# Minibinder mutations against a phosphopantetheine attachment site

The target was a phosphopantetheine attachment site from Pseudomonadota.

Target sequence: MSLIDTLQRHISTFISTEADLPADEIDLHSPLGALGVGSLLGTRLIGNLEEHFAVRLRPTLLFEHPSIAELASAVAGIVAGDQQKESAHV

Starting binder: SSMSPEELRAYAEAYLAFMEDLFEGFTEFLEELFESGGPDQKRAASLLRIFEDLIEDYEAIARKHGFDPRPVVRRQRRVLRELERRARQ

Co-folded model of the target and the binder:
Amino acid sequence: MSLIDTLQRHISTFISTEADLPADEIDLHSPLGALGVGSLLGTRLIGNLEEHFAVRLRPTLLFEHPSIAELASAVAGIVAGDQQKESAHV
Amino acid sequence: SSMSPEELRAYAEAYLAFMEDLFEGFTEFLEELFESGGPDQKRAASLLRIFEDLIEDYEAIARKHGFDPRPVVRRQRRVLRELERRARQ
């Protein structure tokens, strides 16, 4: 399973749980605000992603990439950059 | 693709408004962590550092695009100082 698919699933599960939204109502391309992700849930999501994927994320990513699909793609690029840097140390 | 100056300013204005909403979200989340107690101290410290970085970014973006950052920056620095004080208790 790709890193993007992993992130999409992770973010979808977070939103389903925290916004009390059935999984079948989660459209990967809907604006996060339309899924019930306001500023509080957005900051919790950023903190959750930082902890789970061991990366530093600017919360303004939520403005720049305002859907699950866009956010997952952006975070995947950040995670891959960190892994690529570690590999280059060999 | 590049934006016109007017498009760039409108984007910057929306970005700053979004950051103002984020300040509220960070404050609420930090307050939740303080109420839950000590096991969240590392998360609180991380969020406080991000909060400070957000204030600095807000100020820089606002000044770059001709907006006055002072009312927001003064308010949020006061909020940050209060949250930092509570984190030490």

All structures and binding changes described here were predicted computationally, and none was measured in an experiment.

## F26I

The first mutant put isoleucine in place of Phe26, which lay on the binder's first helix against the target's Thr43 and Pro59. It was predicted to bind more tightly than the starting design and became the baseline. Ile26 kept the contact with Thr43 but no longer reached Pro59, so a smaller hydrophobic side chain may simply have fitted this space more comfortably.

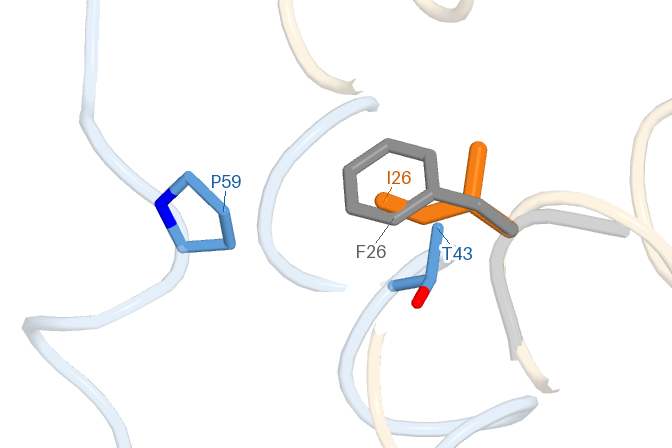
F26I beside target Thr43 and Pro59, with the old side chain in gray, the new one in orange and target residues in blue. In every panel, a dashed line is a polar contact in that particular model; only those that persist from model to model count as bonds in the text.

## F29W

One turn along, the binder's Phe29 rested on target Leu40 and Arg44 and was enlarged to tryptophan. Predicted binding was essentially unchanged, so phenylalanine stayed. Trp29 met target Thr43, Arg44 and Gly47, and binder Arg43 settled against target Gly47 and Glu51. However, binder Met19 and Ile26 lost touch with target Thr60 and Thr43, respectively, suggesting that the gains and losses cancelled.

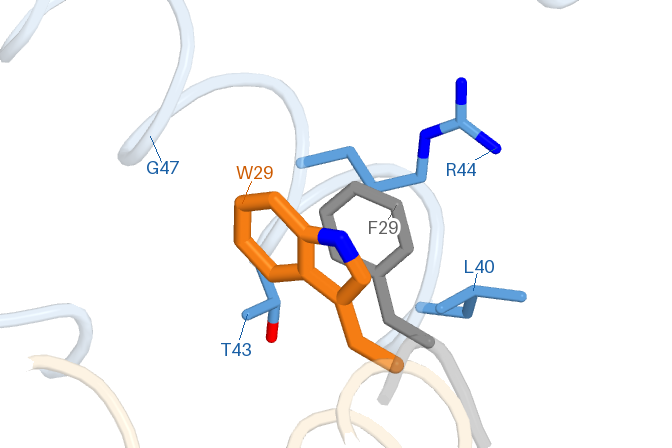
F29W with target Leu40, Thr43, Arg44 and Gly47.

## I50R

On the binder's second helix, Ile50 contacted target Glu50 and Pro59. Replacing it with arginine brought a large predicted loss, and the mutation was dropped. The mutant could not be placed reliably on the target. Although a nearby glutamate might seem to invite arginine, the long, charged side chain was probably hard to accommodate beside the nonpolar proline ring.

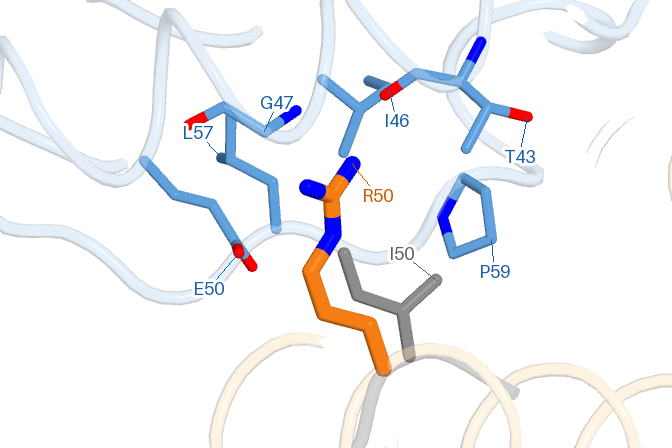
I50R laid onto the baseline's pose, among target Thr43, Ile46, Gly47, Glu50, Leu57 and Pro59.

## I26E

The binder's Ile26, which leaned on target Thr43, was changed to glutamate. This mutant scored far below the baseline, and isoleucine was retained. No dependable binding arrangement emerged. A likely reason was the cost of stripping water from a carboxylate in a space that had accepted both phenylalanine and isoleucine.

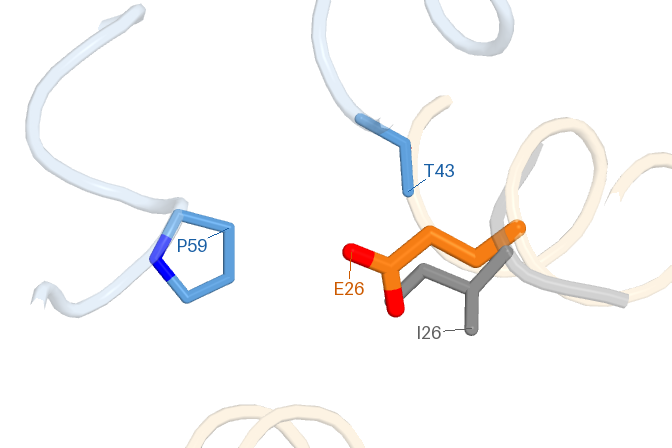
I26E with target Thr43 and Pro59.

## E32W

Glu32, late in the binder's first helix, only grazed target Leu40 and was swapped for tryptophan. The result was a poorer predicted binder and was set aside. Trp32 found no lasting contact with the target, so the mutation may have traded a well-solvated charge for a large ring with nowhere to settle.

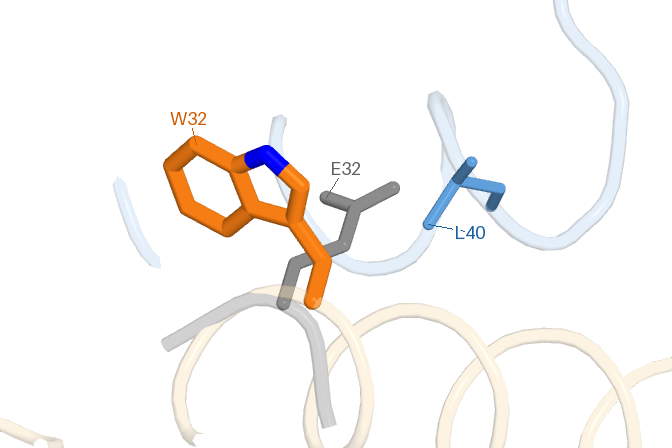
E32W with target Leu40.

## D53E

Asp53 on the binder's second helix formed a salt bridge with target Arg56 and was lengthened to glutamate. Predicted binding improved, and D53E joined F26I in the baseline. The salt bridge persisted, while binder Tyr15 and His65 picked up contacts with target Val90. The extra methylene perhaps let the charges stay paired while the binder seated itself better elsewhere.

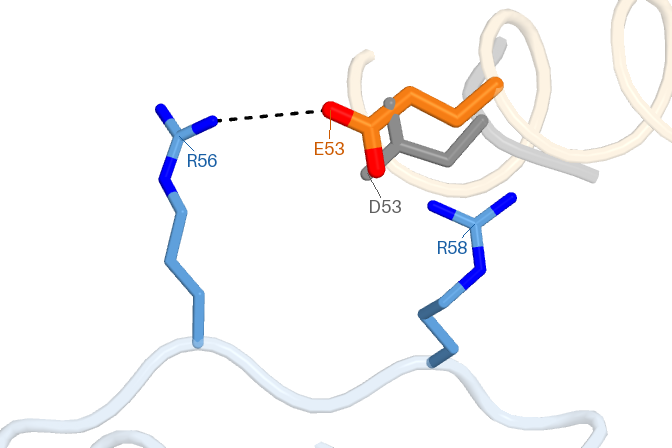
D53E with target Arg56 and Arg58.

## E53R

Next the binder's Glu53, paired with target Arg56, had its charge reversed. The arginine mutant was predicted to bind far more weakly and was not kept. The salt bridge was gone, and Arg53 sat near the target's positive Arg58, making repulsion a plausible contributor. Binder Glu32 also lost its contact with target Leu40 and its salt bridge to target Arg44.

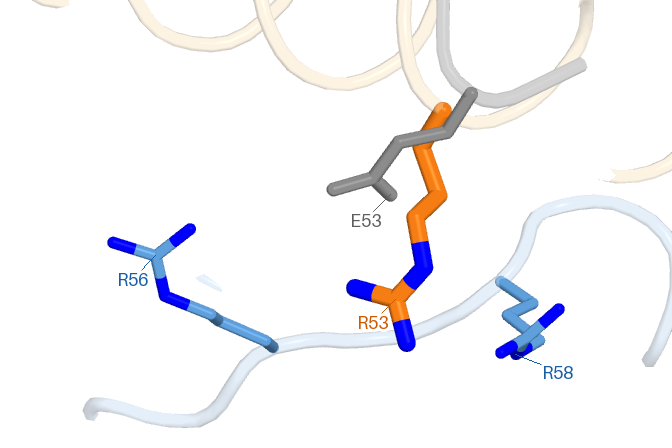
E53R with target Arg56 and Arg58.

## Y15W

Tryptophan replaced Tyr15 on the binder's first helix. The tyrosine had hydrogen-bonded to target Thr60 and Glu64 while nestling against those residues, Phe63 and Val90. Predicted binding was sharply reduced, so Tyr15 remained. The mutant's placement was uncertain, but tryptophan lacks the phenolic hydroxyl, and its larger ring probably could not reproduce that combination of polar bonds and close fit.

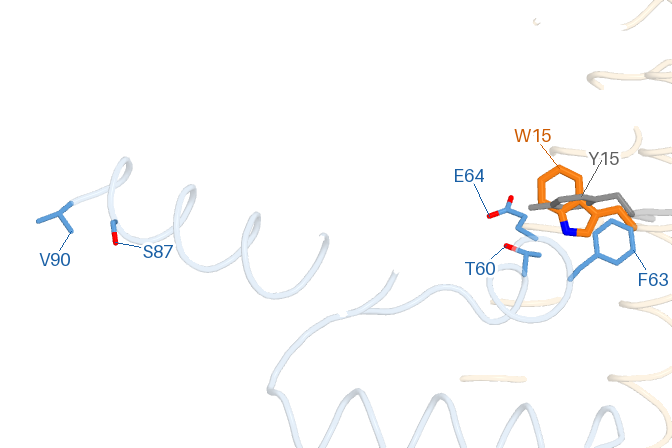
Y15W with target Thr60, Phe63, Glu64, Ser87 and Val90.

## I50T

The binder's Ile50, at this stage touching target Pro59, was changed to threonine. This gave a predicted gain and was carried forward. Thr50 still lay against Pro59 and added a hydrogen bond to target Arg56. Threonine is branched like isoleucine but smaller and partly polar, which may have suited a boundary between nonpolar and charged surface.

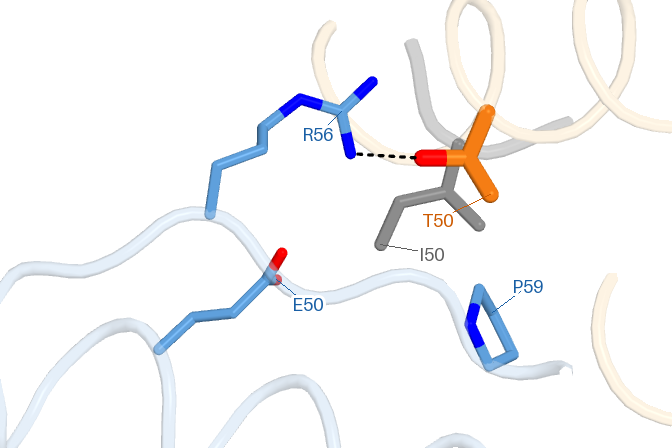
I50T with target Glu50, Arg56 and Pro59.

## L22T

Threonine was also tried at Leu22, where the binder's first helix covered target Pro59 and Thr60. The mutant was a much poorer predicted binder, and leucine stayed. With no trustworthy model of the complex, the cause could only be inferred: the shorter, more polar side chain probably left a gap in the middle of the interface.

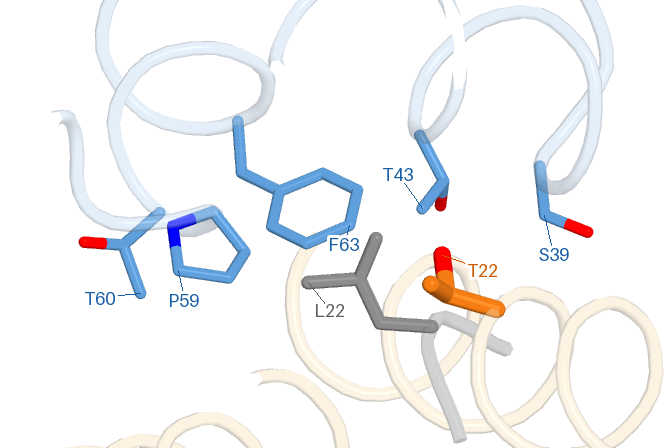
L22T with target Ser39, Thr43, Pro59, Thr60 and Phe63.

## E53S

Serine took the place of binder Glu53, the salt-bridge partner of target Arg56. A large predicted loss followed, and the baseline kept its glutamate. The mutant had no well-defined position on the target. Because serine introduces no positive charge, the result suggested that losing the acidic side chain was costly even without repulsion.

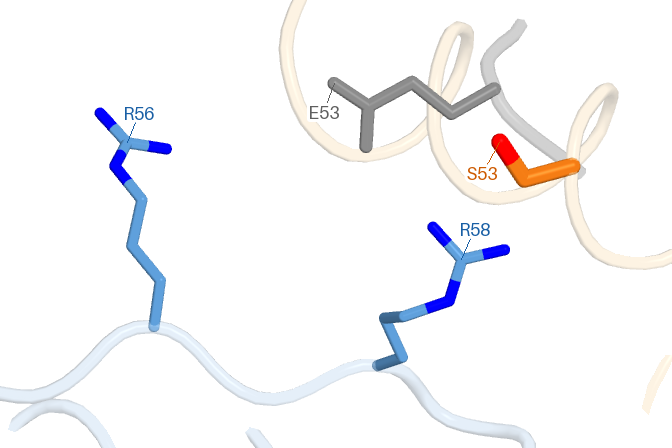
E53S with target Arg56 and Arg58.

## E32L

In this baseline, binder Glu32 touched target Leu40 and formed a salt bridge with target Arg44. Mutating it to leucine left predicted binding about the same, and the change was not adopted. Leu32 kept the Leu40 contact, and binder Ile26 regained contact with target Thr43. Nonpolar packing may have made up for the missing charge pair.

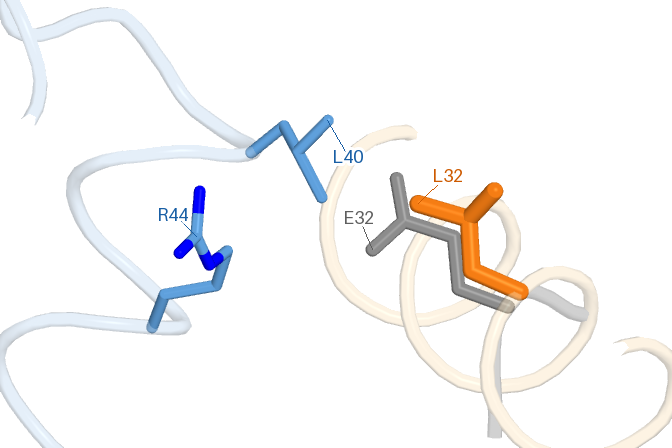
E32L with target Leu40 and Arg44.

## A44V

Ala44, on the binder's second helix, had no consistent contact with the target and was replaced by valine. The mutant scored above the baseline and took its place, adding A44V to F26I/I50T/D53E. Val44 did not engage the target either, so the contacts did not explain the gain. Altered packing within the binder was one possibility.

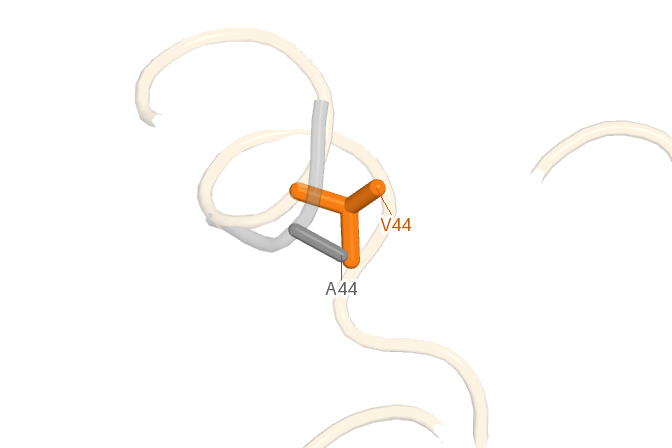
A44V, with no target residue near enough to be drawn.

## R43Q

The neighbouring binder residue, Arg43, brushed target Gly47 and Glu51 and was changed to glutamine. There was no clear predicted gain or loss, so arginine was retained. Gln43 made only a glancing contact with Gly47. The positive charge apparently contributed little at this edge of the interface.

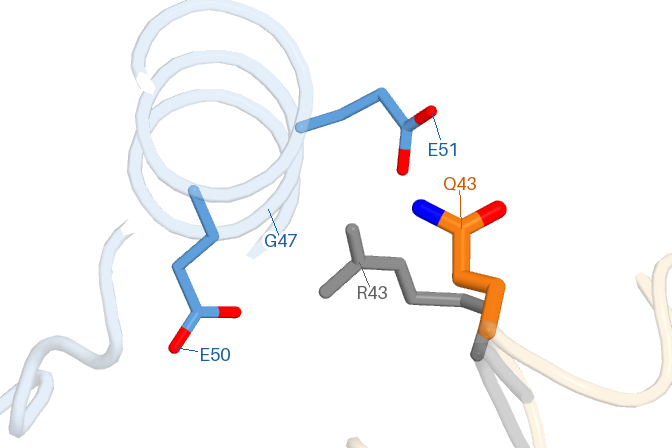
R43Q with target Gly47, Glu50 and Glu51.

## F18A

Phe18 on the binder's first helix sat against target Leu62 and Phe63 and was cut back to alanine. This mutant was predicted to bind more weakly and was discarded. Ala18 touched only Phe63. Binder Leu22 gained a contact with that ring, but binder Tyr11 and Ala14 lost theirs, and binder Tyr15 lost its hydrogen bond to target Thr60. Phe18 thus seemed to help position its neighbours as well.

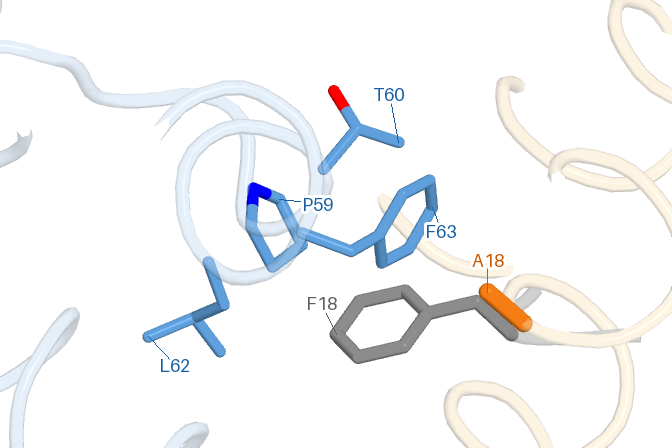
F18A with target Pro59, Thr60, Leu62 and Phe63.

## F18I

The same binder phenylalanine, bridging target Leu62 and Phe63, was then replaced with isoleucine. Predicted binding was greatly reduced, and Phe18 again stayed. Ile18 reached Phe63 but not Leu62, and binder Glu28 came away from target Leu40. Lost volume alone could not explain why isoleucine fared worse than alanine; its branching near the backbone may have fitted poorly where a flat ring had lain.

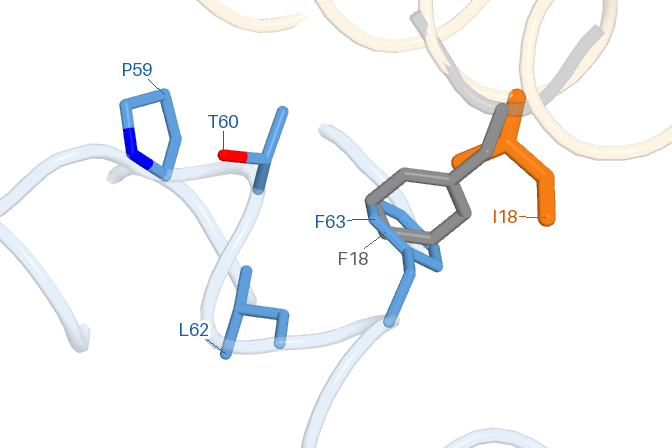
F18I with target Pro59, Thr60, Leu62 and Phe63.

## F29E

Binder Phe29, now lying across target Leu40, Thr43 and Arg44, was mutated to glutamate. The mutant scored about level with the baseline and was not carried forward. Glu29 hydrogen-bonded to Thr43 and stayed against Arg44, while binder Arg43 gained a hydrogen bond to the backbone of target Thr43. These bonds may have offset the loss of both the ring and binder Glu32's salt bridge to target Arg44.

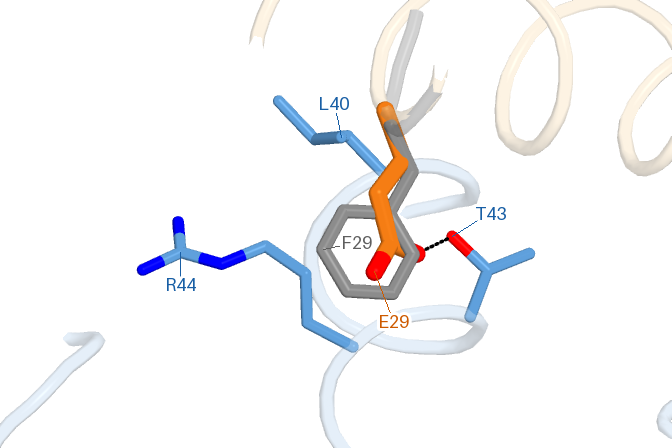
F29E with target Leu40, Thr43 and Arg44.

## L47F

Leu47 on the binder's second helix just reached target Thr43 and was enlarged to phenylalanine. Predicted binding hardly moved, so leucine stayed. Phe47 made fuller contact with Thr43 and also met target Gly47, but the extra packing brought no evident benefit, for reasons the contacts did not reveal.

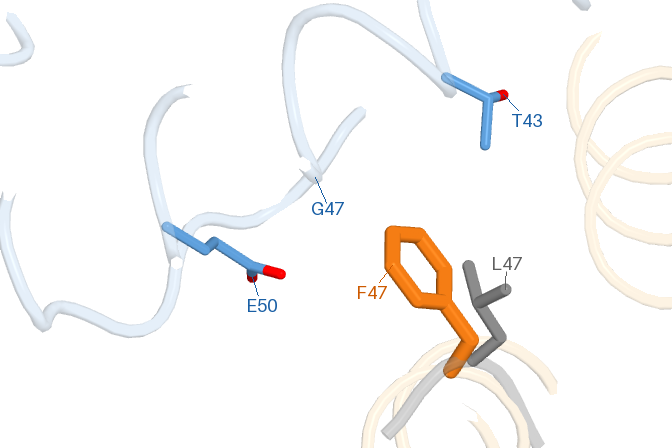
L47F with target Thr43, Gly47 and Glu50.

## F26I/A44V/I50T/D53E

The best design overall combined these four mutations. It was predicted to bind far more tightly than the starting binder, and its interface was modelled with confidence.

Final binder: SSMSPEELRAYAEAYLAFMEDLFEGITEFLEELFESGGPDQKRVASLLRTFEELIEDYEAIARKHGFDPRPVVRRQRRVLRELERRARQ

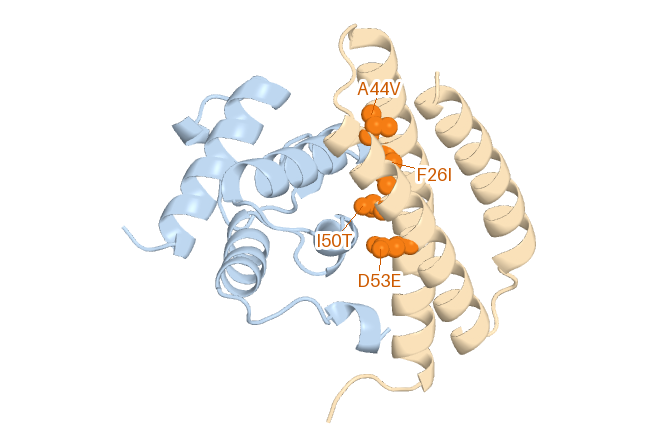
The whole final complex, with the target in pale blue, the binder in pale orange and the side chains changed by F26I/A44V/I50T/D53E as orange spheres.

## What the predictions favored for this target

The predictions favored a closely fitted, largely hydrophobic face over the target's Pro59 to Glu64 stretch. On the binder, that meant Tyr15 for its ring and hydrogen bonds, Phe18 against target Leu62 and Phe63, and Leu22 over target Pro59 and Thr60. Every replacement tried at these positions reduced predicted binding. Binder position 26 did best with the medium-sized, nonpolar isoleucine.

On the binder's second helix, the preference was for an acid at position 53 to pair with target Arg56, with glutamate ahead of aspartate. Position 50 favored the compact threonine against target Pro59, although its hydrogen bond to Arg56 was absent from the final model and may not have been the source of the gain. Valine was preferred to alanine at binder position 44 without any steady target contact.

Binder positions 29, 43 and 47 tolerated the substitutions tried but gained nothing, and position 32 accepted leucine but not tryptophan. The binder changes to avoid, by these predictions, were tryptophan at 15, loss of the ring at 18, a short polar residue at 22, an acid at 26, arginine at 50 and removal of the negative charge at 53.